Substitutions in a minibinder against a Trichococcus CarD-like protein

The starting design is a 68-residue minibinder that lays its first helix and a short strand against the strands of its target, a CarD-like/TRCF RNAP-interacting domain-containing protein from Trichococcus. All structures and binding effects here are model predictions, so experiments might show something different.

Target sequence: MSARFFVAFGKDMEDYMYKVNDLIVYGNEGVCRVEAIEVMNVTAVANDRLYYVLKPLYRNGTVFTPVDTKVFMRPVISADDAQEIIEQIPSIETDVLYSSANLLSDHYDKAMERHDCKYLIQVIKTVYLKNQIAATKNKKVSETDRRYMKKAEEMLYGEFAVVLEMPKNDVKAYVEEKVAAIELSLIK

Starting binder sequence: MSEEERERTEKLLIKAIIQGMQETGVENKRVSRDPGGKITKEFEDFLKKLKARNPKLYDRVMRLFNML

Modelled complex:
């Protein structure tokens, strides 16, 4: 890494922020591995530009993005953080008061754009509760509800799979078993 | 193709794609095939811009991409 990058970004950005083989969350692509960092030499322009080459773990393709992108990026959470979040699942509040399809989609989009496991869990819990209520009336939740729940599950379970080191298909059952045990222990 | 040849081809493709992005002004792109083996709309749109801007680089990108 050239000294000009180091000086321009200070200590919190001493290098390009992520390194090869780091696991990160990148926008709506989910968990990605940094496969490479490439320098592009531009013969007609003095400025070099660095690119991350990202490989989504659970989606096909390769993502090419400049290191100074405005797309959301963060490291994956720690295993300890994942377990702590699982312990908190019973206390995460749901919200079932949206009546209009446009307002519902906007609400879900805002929750998803936080790129935060707790907000993903809120979406999942909310749709789960709506589905239970709908089932008592022999009805189904909306297609919007189902679409956002599926998207939230893909994002959450994908990150949990990586950090808890288990197959993605096992994560839902693992989390449900842990939550059930916590909820049982709270009954007095 | 050998694993070494595949890795070398991937590195060449990566460099060619990044060069194409610089020349066309595309800031970021997902390069992939759909499950049915077709290129994504996003990659297709990039390739159209690249072909118009630098046909030789376009041909190189397509050759390398199709080897993988």
């Amino acid at each position: 890494m050239s000294a000009r990058f180091f000086v321009a970004f200070g200590k919190d950005m001493e290098d390009y922020m992520y390194k090869v083989n780091d696991l990160i969350v990148y926008g709506n692509e989910g968990v990605c591995r940094v496969e490479a960092i490439e320098v592009m030499n531009v013969t007609a322009v003095a400025n070099d530009r660095l690119y991350y080459v990202l490989k989504p773990l659970y989606r096909n393709g390769t993502v090419f993005t400049p290191v100074d992108t405005k797309v959301f990026m963060r490291p994956v959470i720690s295993a300890d953080d994942a377990q702590e979040i699982i312990e908190q699942i019973p206390s995460i509040e749901t919200d079932v008061l949206y009546s209009s399809a446009n307002l519902l989609s906007d609400h879900y989009d805002k929750a998803m754009e936080r790129h935060d496991c707790k907000y993903l869990i809120q979406v999942i819990k909310t749709v789960y509760l709506k589905n239970q209520i709908a089932a008592t009336k022999n009805k189904k939740v909306s297609e919007t509800d189902r679409r956002y729940m599926k998207k939230a599950e893909e994002m959450l379970y994908g990150e949990f799979a990586v950090v808890l080191e288990m197959p993605k298909n096992d994560v839902k059952a693992y989390v449900e078993e842990k939550v059930a045990a916590i909820e049982l222990s709270l009954i007095k | 193709m050998s694993e070494e040849e595949r890795e070398r081809t991937e590195k060449l493709l990566i460099k060619a794609i990044i060069q194409g992005m610089q020349e066309t002004g595309v800031e970021n792109k997902r390069v992939s095939r759909d499950p049915g083996g077709k290129i994504t709309k996003e990659f297709e749109d990039f390739l159209k811009k690249l072909k118009a801007r630098n046909p030789k680089l376009y041909d190189r990108v397509m050759r390398l991409f199709n080897m993988l």

On the binder's helix, I14, I17, I18 and M21 gather around target F64, with I18 also reaching target E38, M40 and Y51, and K15 forms a salt bridge to target E38. On the binder's strand, K29 and V31 make backbone hydrogen bonds with target F64 and T62, respectively. Each candidate is built on the best design so far, the incumbent, and compared with it.

The R30A variant is predicted to bind about as strongly as the starting design, which stays the incumbent. Binder R30 has a salt bridge to target E29, a hydrogen bond to the N60 backbone and contact with V63, while alanine only grazes T62 and V63. The arginine also sits near the positive charge of target R59, so its attractions and that repulsion may roughly cancel.

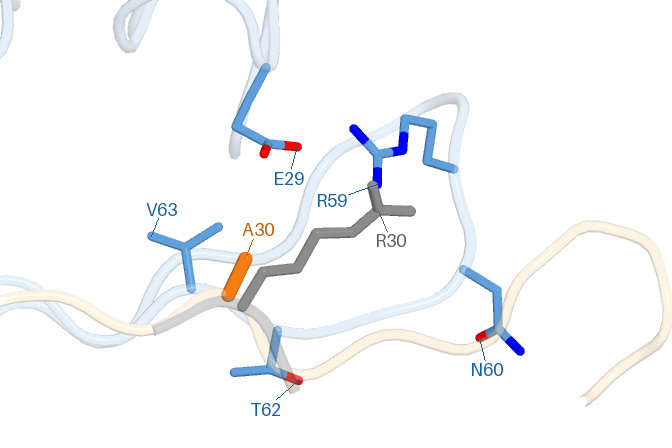
R30A beside target E29, R59, N60 and V63, with the old side chain gray, the new one orange and target residues blue. Each close-up shows one of several predicted models, with close polar atoms joined by dashes; only those that persist from model to model count as bonds in the text.

R33P is expected to make a poorer binder than the incumbent. Binder R33, in the loop after the strand, hydrogen bonds through its backbone to target N60. The variant cannot be placed reliably, so its contacts are unknown, but proline lacks an amide hydrogen and restricts the backbone, either of which could disturb that bond.

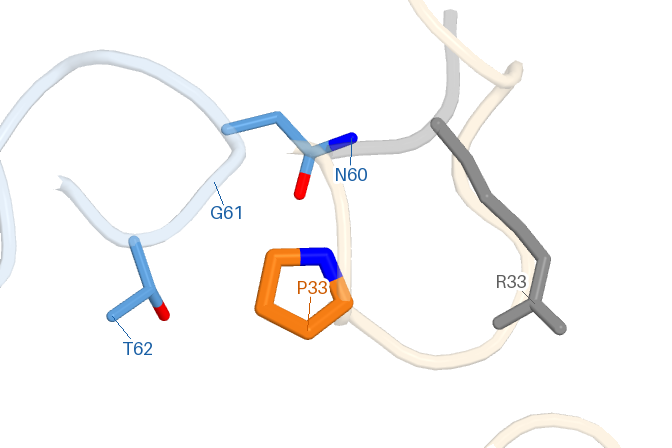
R33P laid onto the earlier design's pose, near target N60, G61 and T62.

The complex with the binder bearing M21Y+R30K is modelled as looser than the incumbent's. Binder M21 lies against target Y51 and F64, where a rigid tyrosine may not fit, and lysine may not reproduce the polar contacts of binder R30. No dependable pose emerges, and neither substitution can be blamed alone.

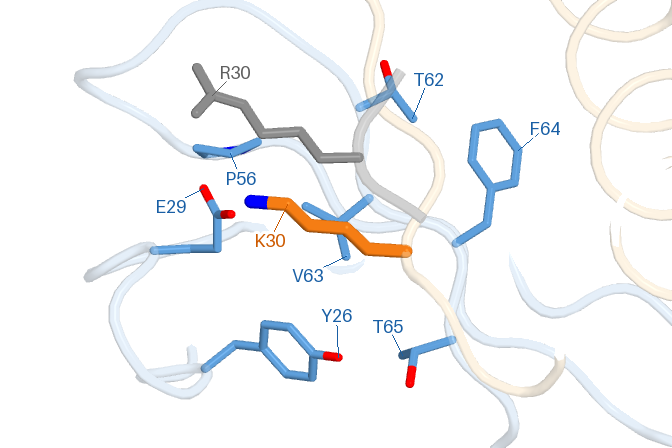
R30K laid onto the earlier design's pose, with target residues including E29, T62, V63 and F64.

What K29W+V31D produces is weaker predicted binding. Both binder positions pair with the target's backbone, and V31 also touches target F64. Burying a charge beside that ring would plausibly be costly, but the variant's placement is uncertain and the tryptophan may contribute too.

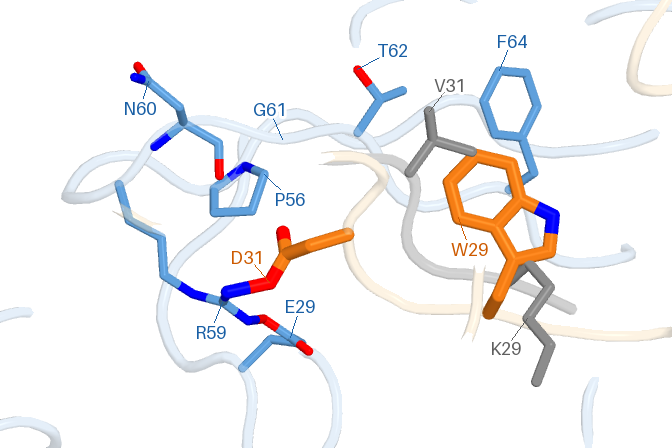
K29W+V31D, with target residues including E29, R59, T62 and F64.

With V31Y in place, the target is expected to be engaged less well than by the incumbent. Valine favors strand geometry and fits against target F64 while its backbone pairs with T62. Tyrosine may be too large for that spot, though there is no trustworthy pose to confirm it.

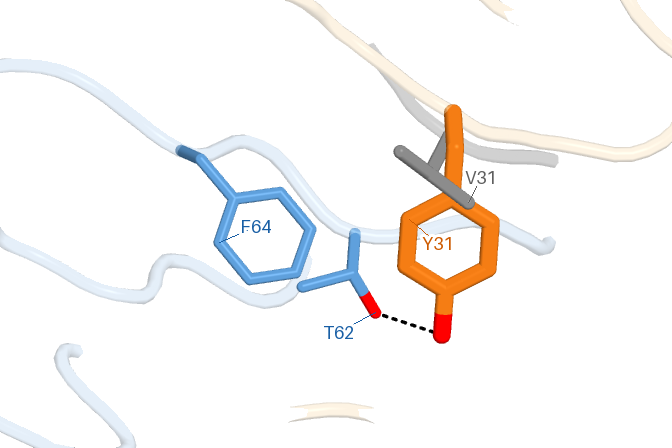
V31Y next to target T62 and F64.

The R30F variant is predicted to bind far more strongly, and it becomes the incumbent. The arginine's polar contacts go, and the binder shifts so that F30 rests on target F64 and pairs with its backbone. Binder M21, E27 and K29 gain contacts with target M40, Y51 and T65, respectively, while binder I14, I18 and Q19 lose theirs with target F64, Y51 and M40. Alanine also removes the charge near target R59, with no predicted gain, so the benefit seems to come from the ring and the rearrangement.

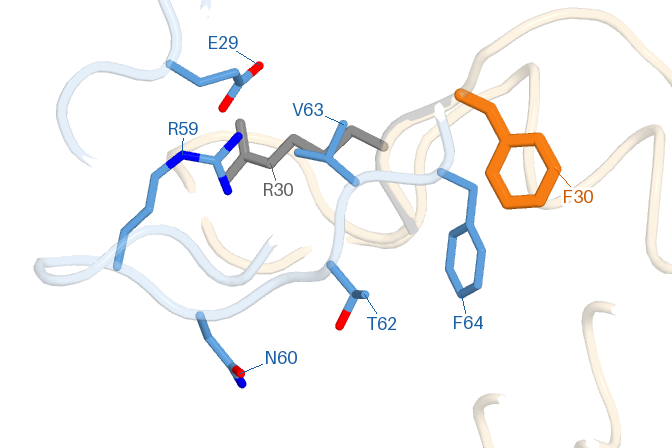
R30F among target E29, R59, N60, T62, V63 and F64.

Q22R in the binder is expected to leave it far poorer than the incumbent. On the helix, Q22 touches target M40 and hydrogen bonds to the N41 backbone. Arginine keeps the M40 contact, bonds to the target's V39 backbone instead and adds a salt bridge to E38. These contacts look reasonable and do not explain so large a loss.

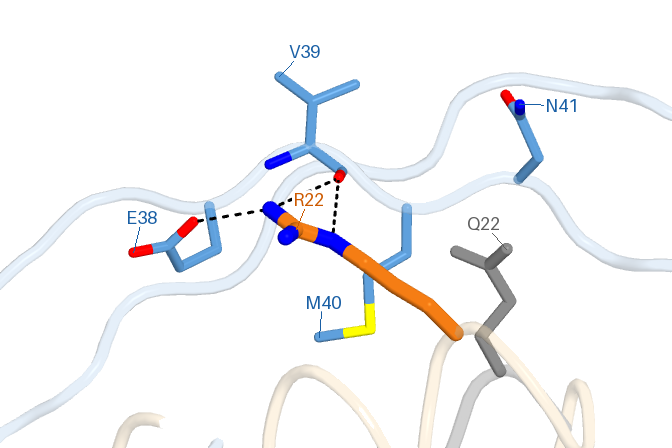
Q22R alongside target E38, V39, M40 and N41.

The complex formed with V31W is computed to be much looser than the incumbent's. In the shifted pose, binder V31 sits against target E29 and V63, whereas the tryptophan variant finds no convincing placement. Taken with V31Y, this suggests that large aromatics suit the position poorly.

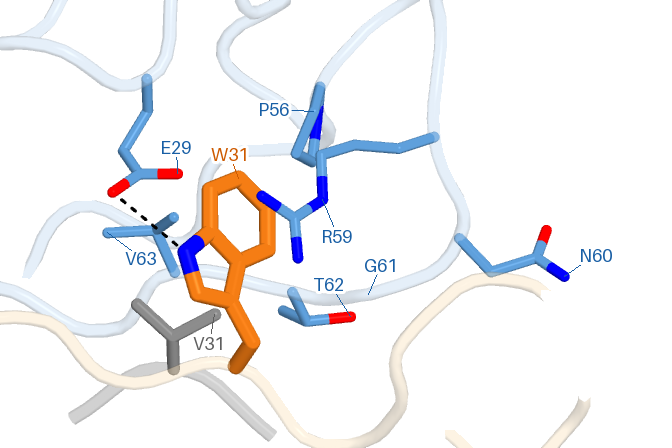
V31W, with target residues including E29, P56, T62 and V63.

I14Y+V31L is predicted to produce much weaker binding. Binder I14 touches target V53, and tyrosine adds A36 and F64. At binder position 31, leucine trades target E29 for G61 and T62 while keeping V63, and binder I18 gains target M40 and Y51. The added contacts do not account for the result. Either larger side chain might strain the fit, but their effects cannot be separated.

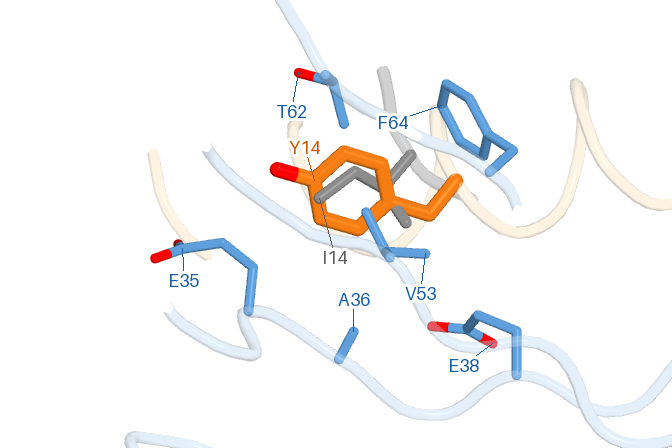
I14Y, with target residues including A36, E38, V53 and F64.

With Q22L in place, the target is expected to be engaged worse than by the incumbent. Leucine lies against target M40 and N41, but its side chain cannot hydrogen bond. Both substitutions at binder position 22 lose the bond to the target's N41 backbone, which suggests that it matters in this pose.

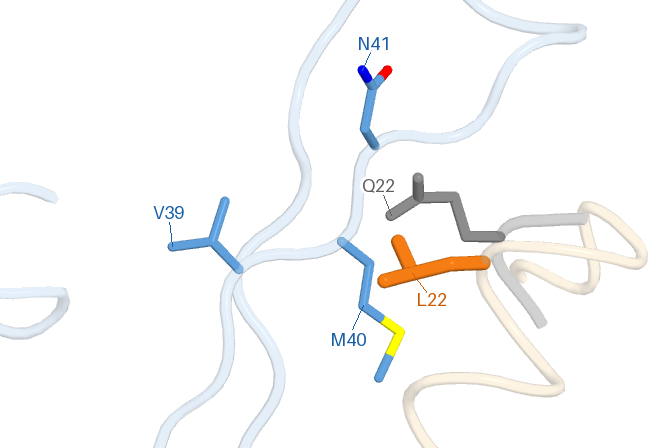
Q22L beside target V39, M40 and N41.

The E27L variant is predicted to bind far less strongly. Binder E27, in the loop between helix and strand, touches target V42, forms a salt bridge with R49 and bonds through its backbone to Y51. The variant has no well-defined pose, but losing the negative partner for target R49 is a plausible cause.

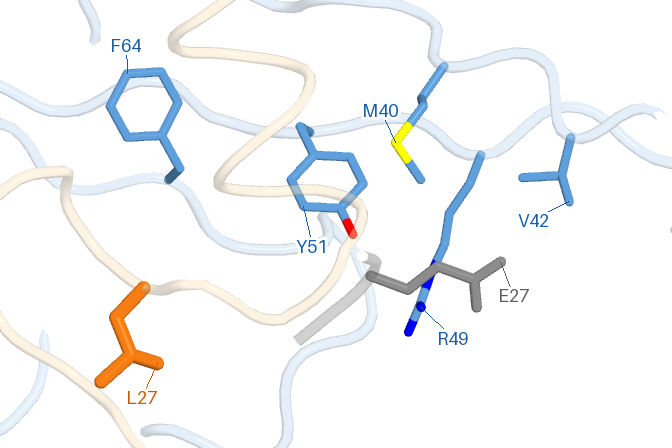
E27L laid onto the earlier design's pose, near target M40, V42, R49, Y51 and F64.

F30Y is expected to give a far poorer binder than the incumbent. The ring leaves target F64 for R59, G61 and V63, and the tyrosine hydrogen bonds to the N60 backbone. As the pose shifts, binder I14 gains target F64 and binder I18 gains target M40 and Y51, but binder M21 loses those last two and binder E27 loses its bond to target Y51. The added hydroxyl may be hard to accommodate where the phenylalanine sits.

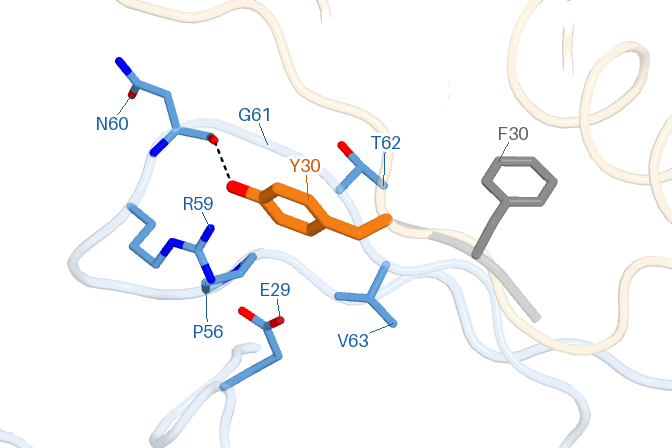
F30Y, with target residues including R59, N60, G61 and V63.

The complex with the binder bearing K29L is modelled as tighter, and this candidate becomes the incumbent. Binder K29 lies against target T65 and V71, whereas L29 pairs with the backbone of target F64, as position 29 does in the starting design. The pose moves, putting binder F30 against target R59, G61, T62 and V63. Binder I14 and I18 gain, and M21 and E27 lose, the same contacts as with F30Y, so that exchange alone cannot explain the opposite outcome. Leucine may help the strand settle into this pairing.

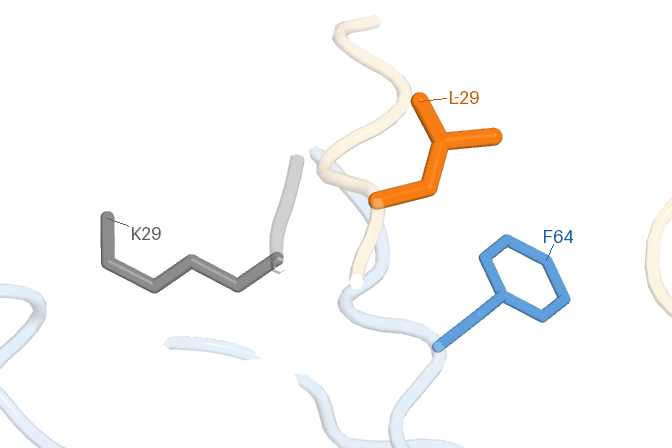
K29L at target F64, with the old binder laid onto the new pose.

What I14T+T40N produces is tighter predicted binding, and both substitutions are carried forward. Binder I14 touches target E38, V53 and F64, and threonine keeps E38 and F64. A smaller, more polar side chain may suit the edge of the patch beside the glutamate. Binder position 40, in a loop, has no lasting target contact before or after, but it could affect the binder's own fold, so the credit belongs to the pair.

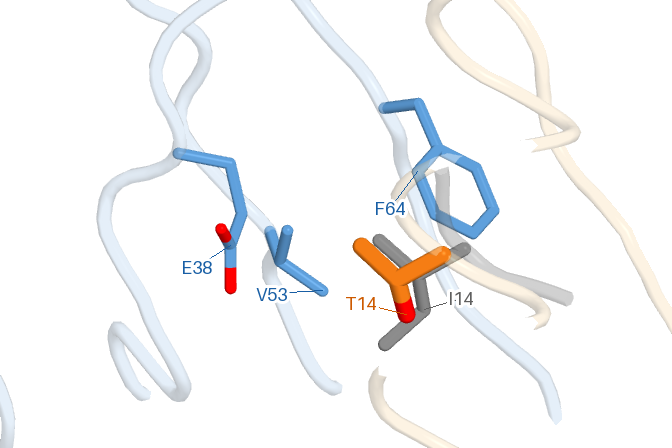
I14T against target E38, V53 and F64.

With F30Y placed in this newer incumbent, the target is expected to be engaged about as well, and phenylalanine stays. Binder F30 already lies along target R59, G61, T62 and V63. Tyrosine keeps most of that packing and adds hydrogen bonds to R59 and the N60 backbone, which may only repay the cost of taking its hydroxyl out of water. The contrast with the earlier F30Y suggests that the effect depends on where the ring already sits.

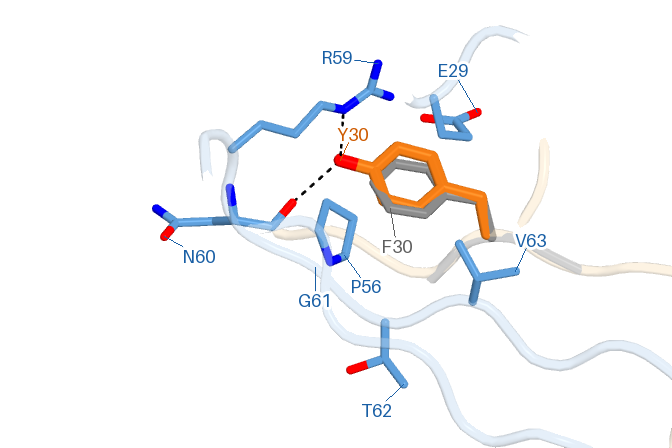
F30Y near target E29, R59, N60, G61 and V63.

The M21D variant is predicted to bind less strongly. Binder M21 rests on target F64, while aspartate touches and hydrogen bonds to target Y51, and binder Q22 loses its contact with target M40. The new bond apparently fails to make up for putting a charge in place of hydrophobic packing.

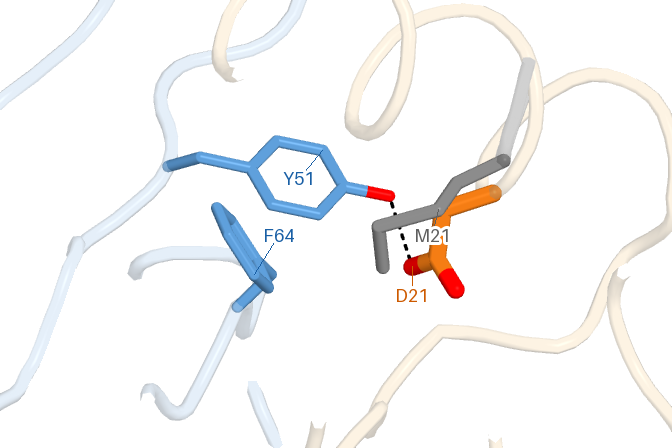
M21D beside target Y51 and F64.

K11N is expected to leave the binder on par with the incumbent, and it is not kept. On the helix, binder K11 only brushes target E38, and asparagine makes no consistent contact, as fits a position at the margin of the interface.

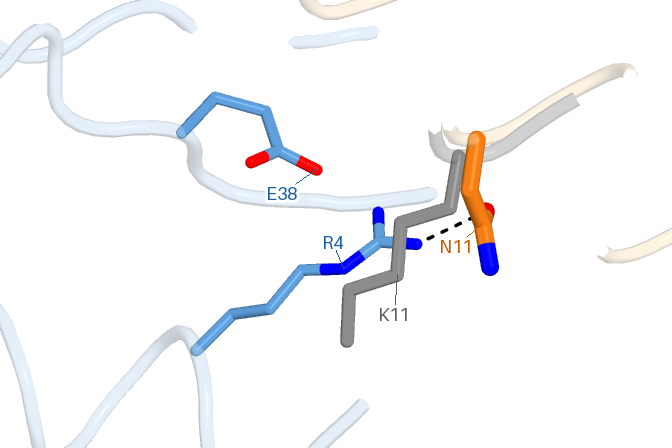
K11N with target R4 and E38.

The best design overall carries I14T+K29L+R30F+T40N. It is predicted to bind far better than the starting design, and its interface is modelled with confidence.

Final binder sequence: MSEEERERTEKLLTKAIIQGMQETGVENLFVSRDPGGKINKEFEDFLKKLKARNPKLYDRVMRLFNML

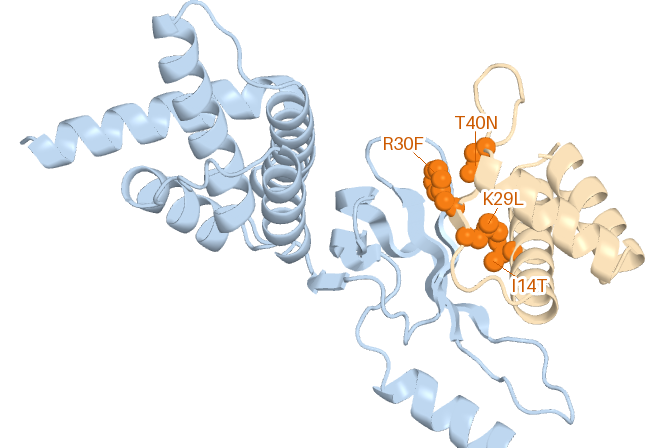
The whole final complex, with the target pale blue, the binder pale orange and the side chains that differ from the start as orange spheres.

For this target, the predictions favor a mostly hydrophobic helix face over target F64, supplied by binder I17, I18 and M21, with I18 extending to target M40 and Y51. Threonine is favored at binder position 14, at least together with N40 in the binder's loop. Around that patch, binder K15 and E27 complement the charges of target E38 and R49, binder Q22 lies on target M40, and binder N28 hydrogen bonds to target Y26, T65 and T69.

On the binder's strand, the predictions favor backbone pairing with target F64 and T62, with leucine at 29, an aromatic ring at 30 and a compact valine at 31. Phenylalanine is the safer ring, since tyrosine matches it in only one background. In the backgrounds tried, they disfavor large aromatics at binder position 31, proline at 33, aspartate at 21, leucine in place of the glutamate at 27, and arginine or leucine at 22, even where the substitution adds an attractive-looking contact.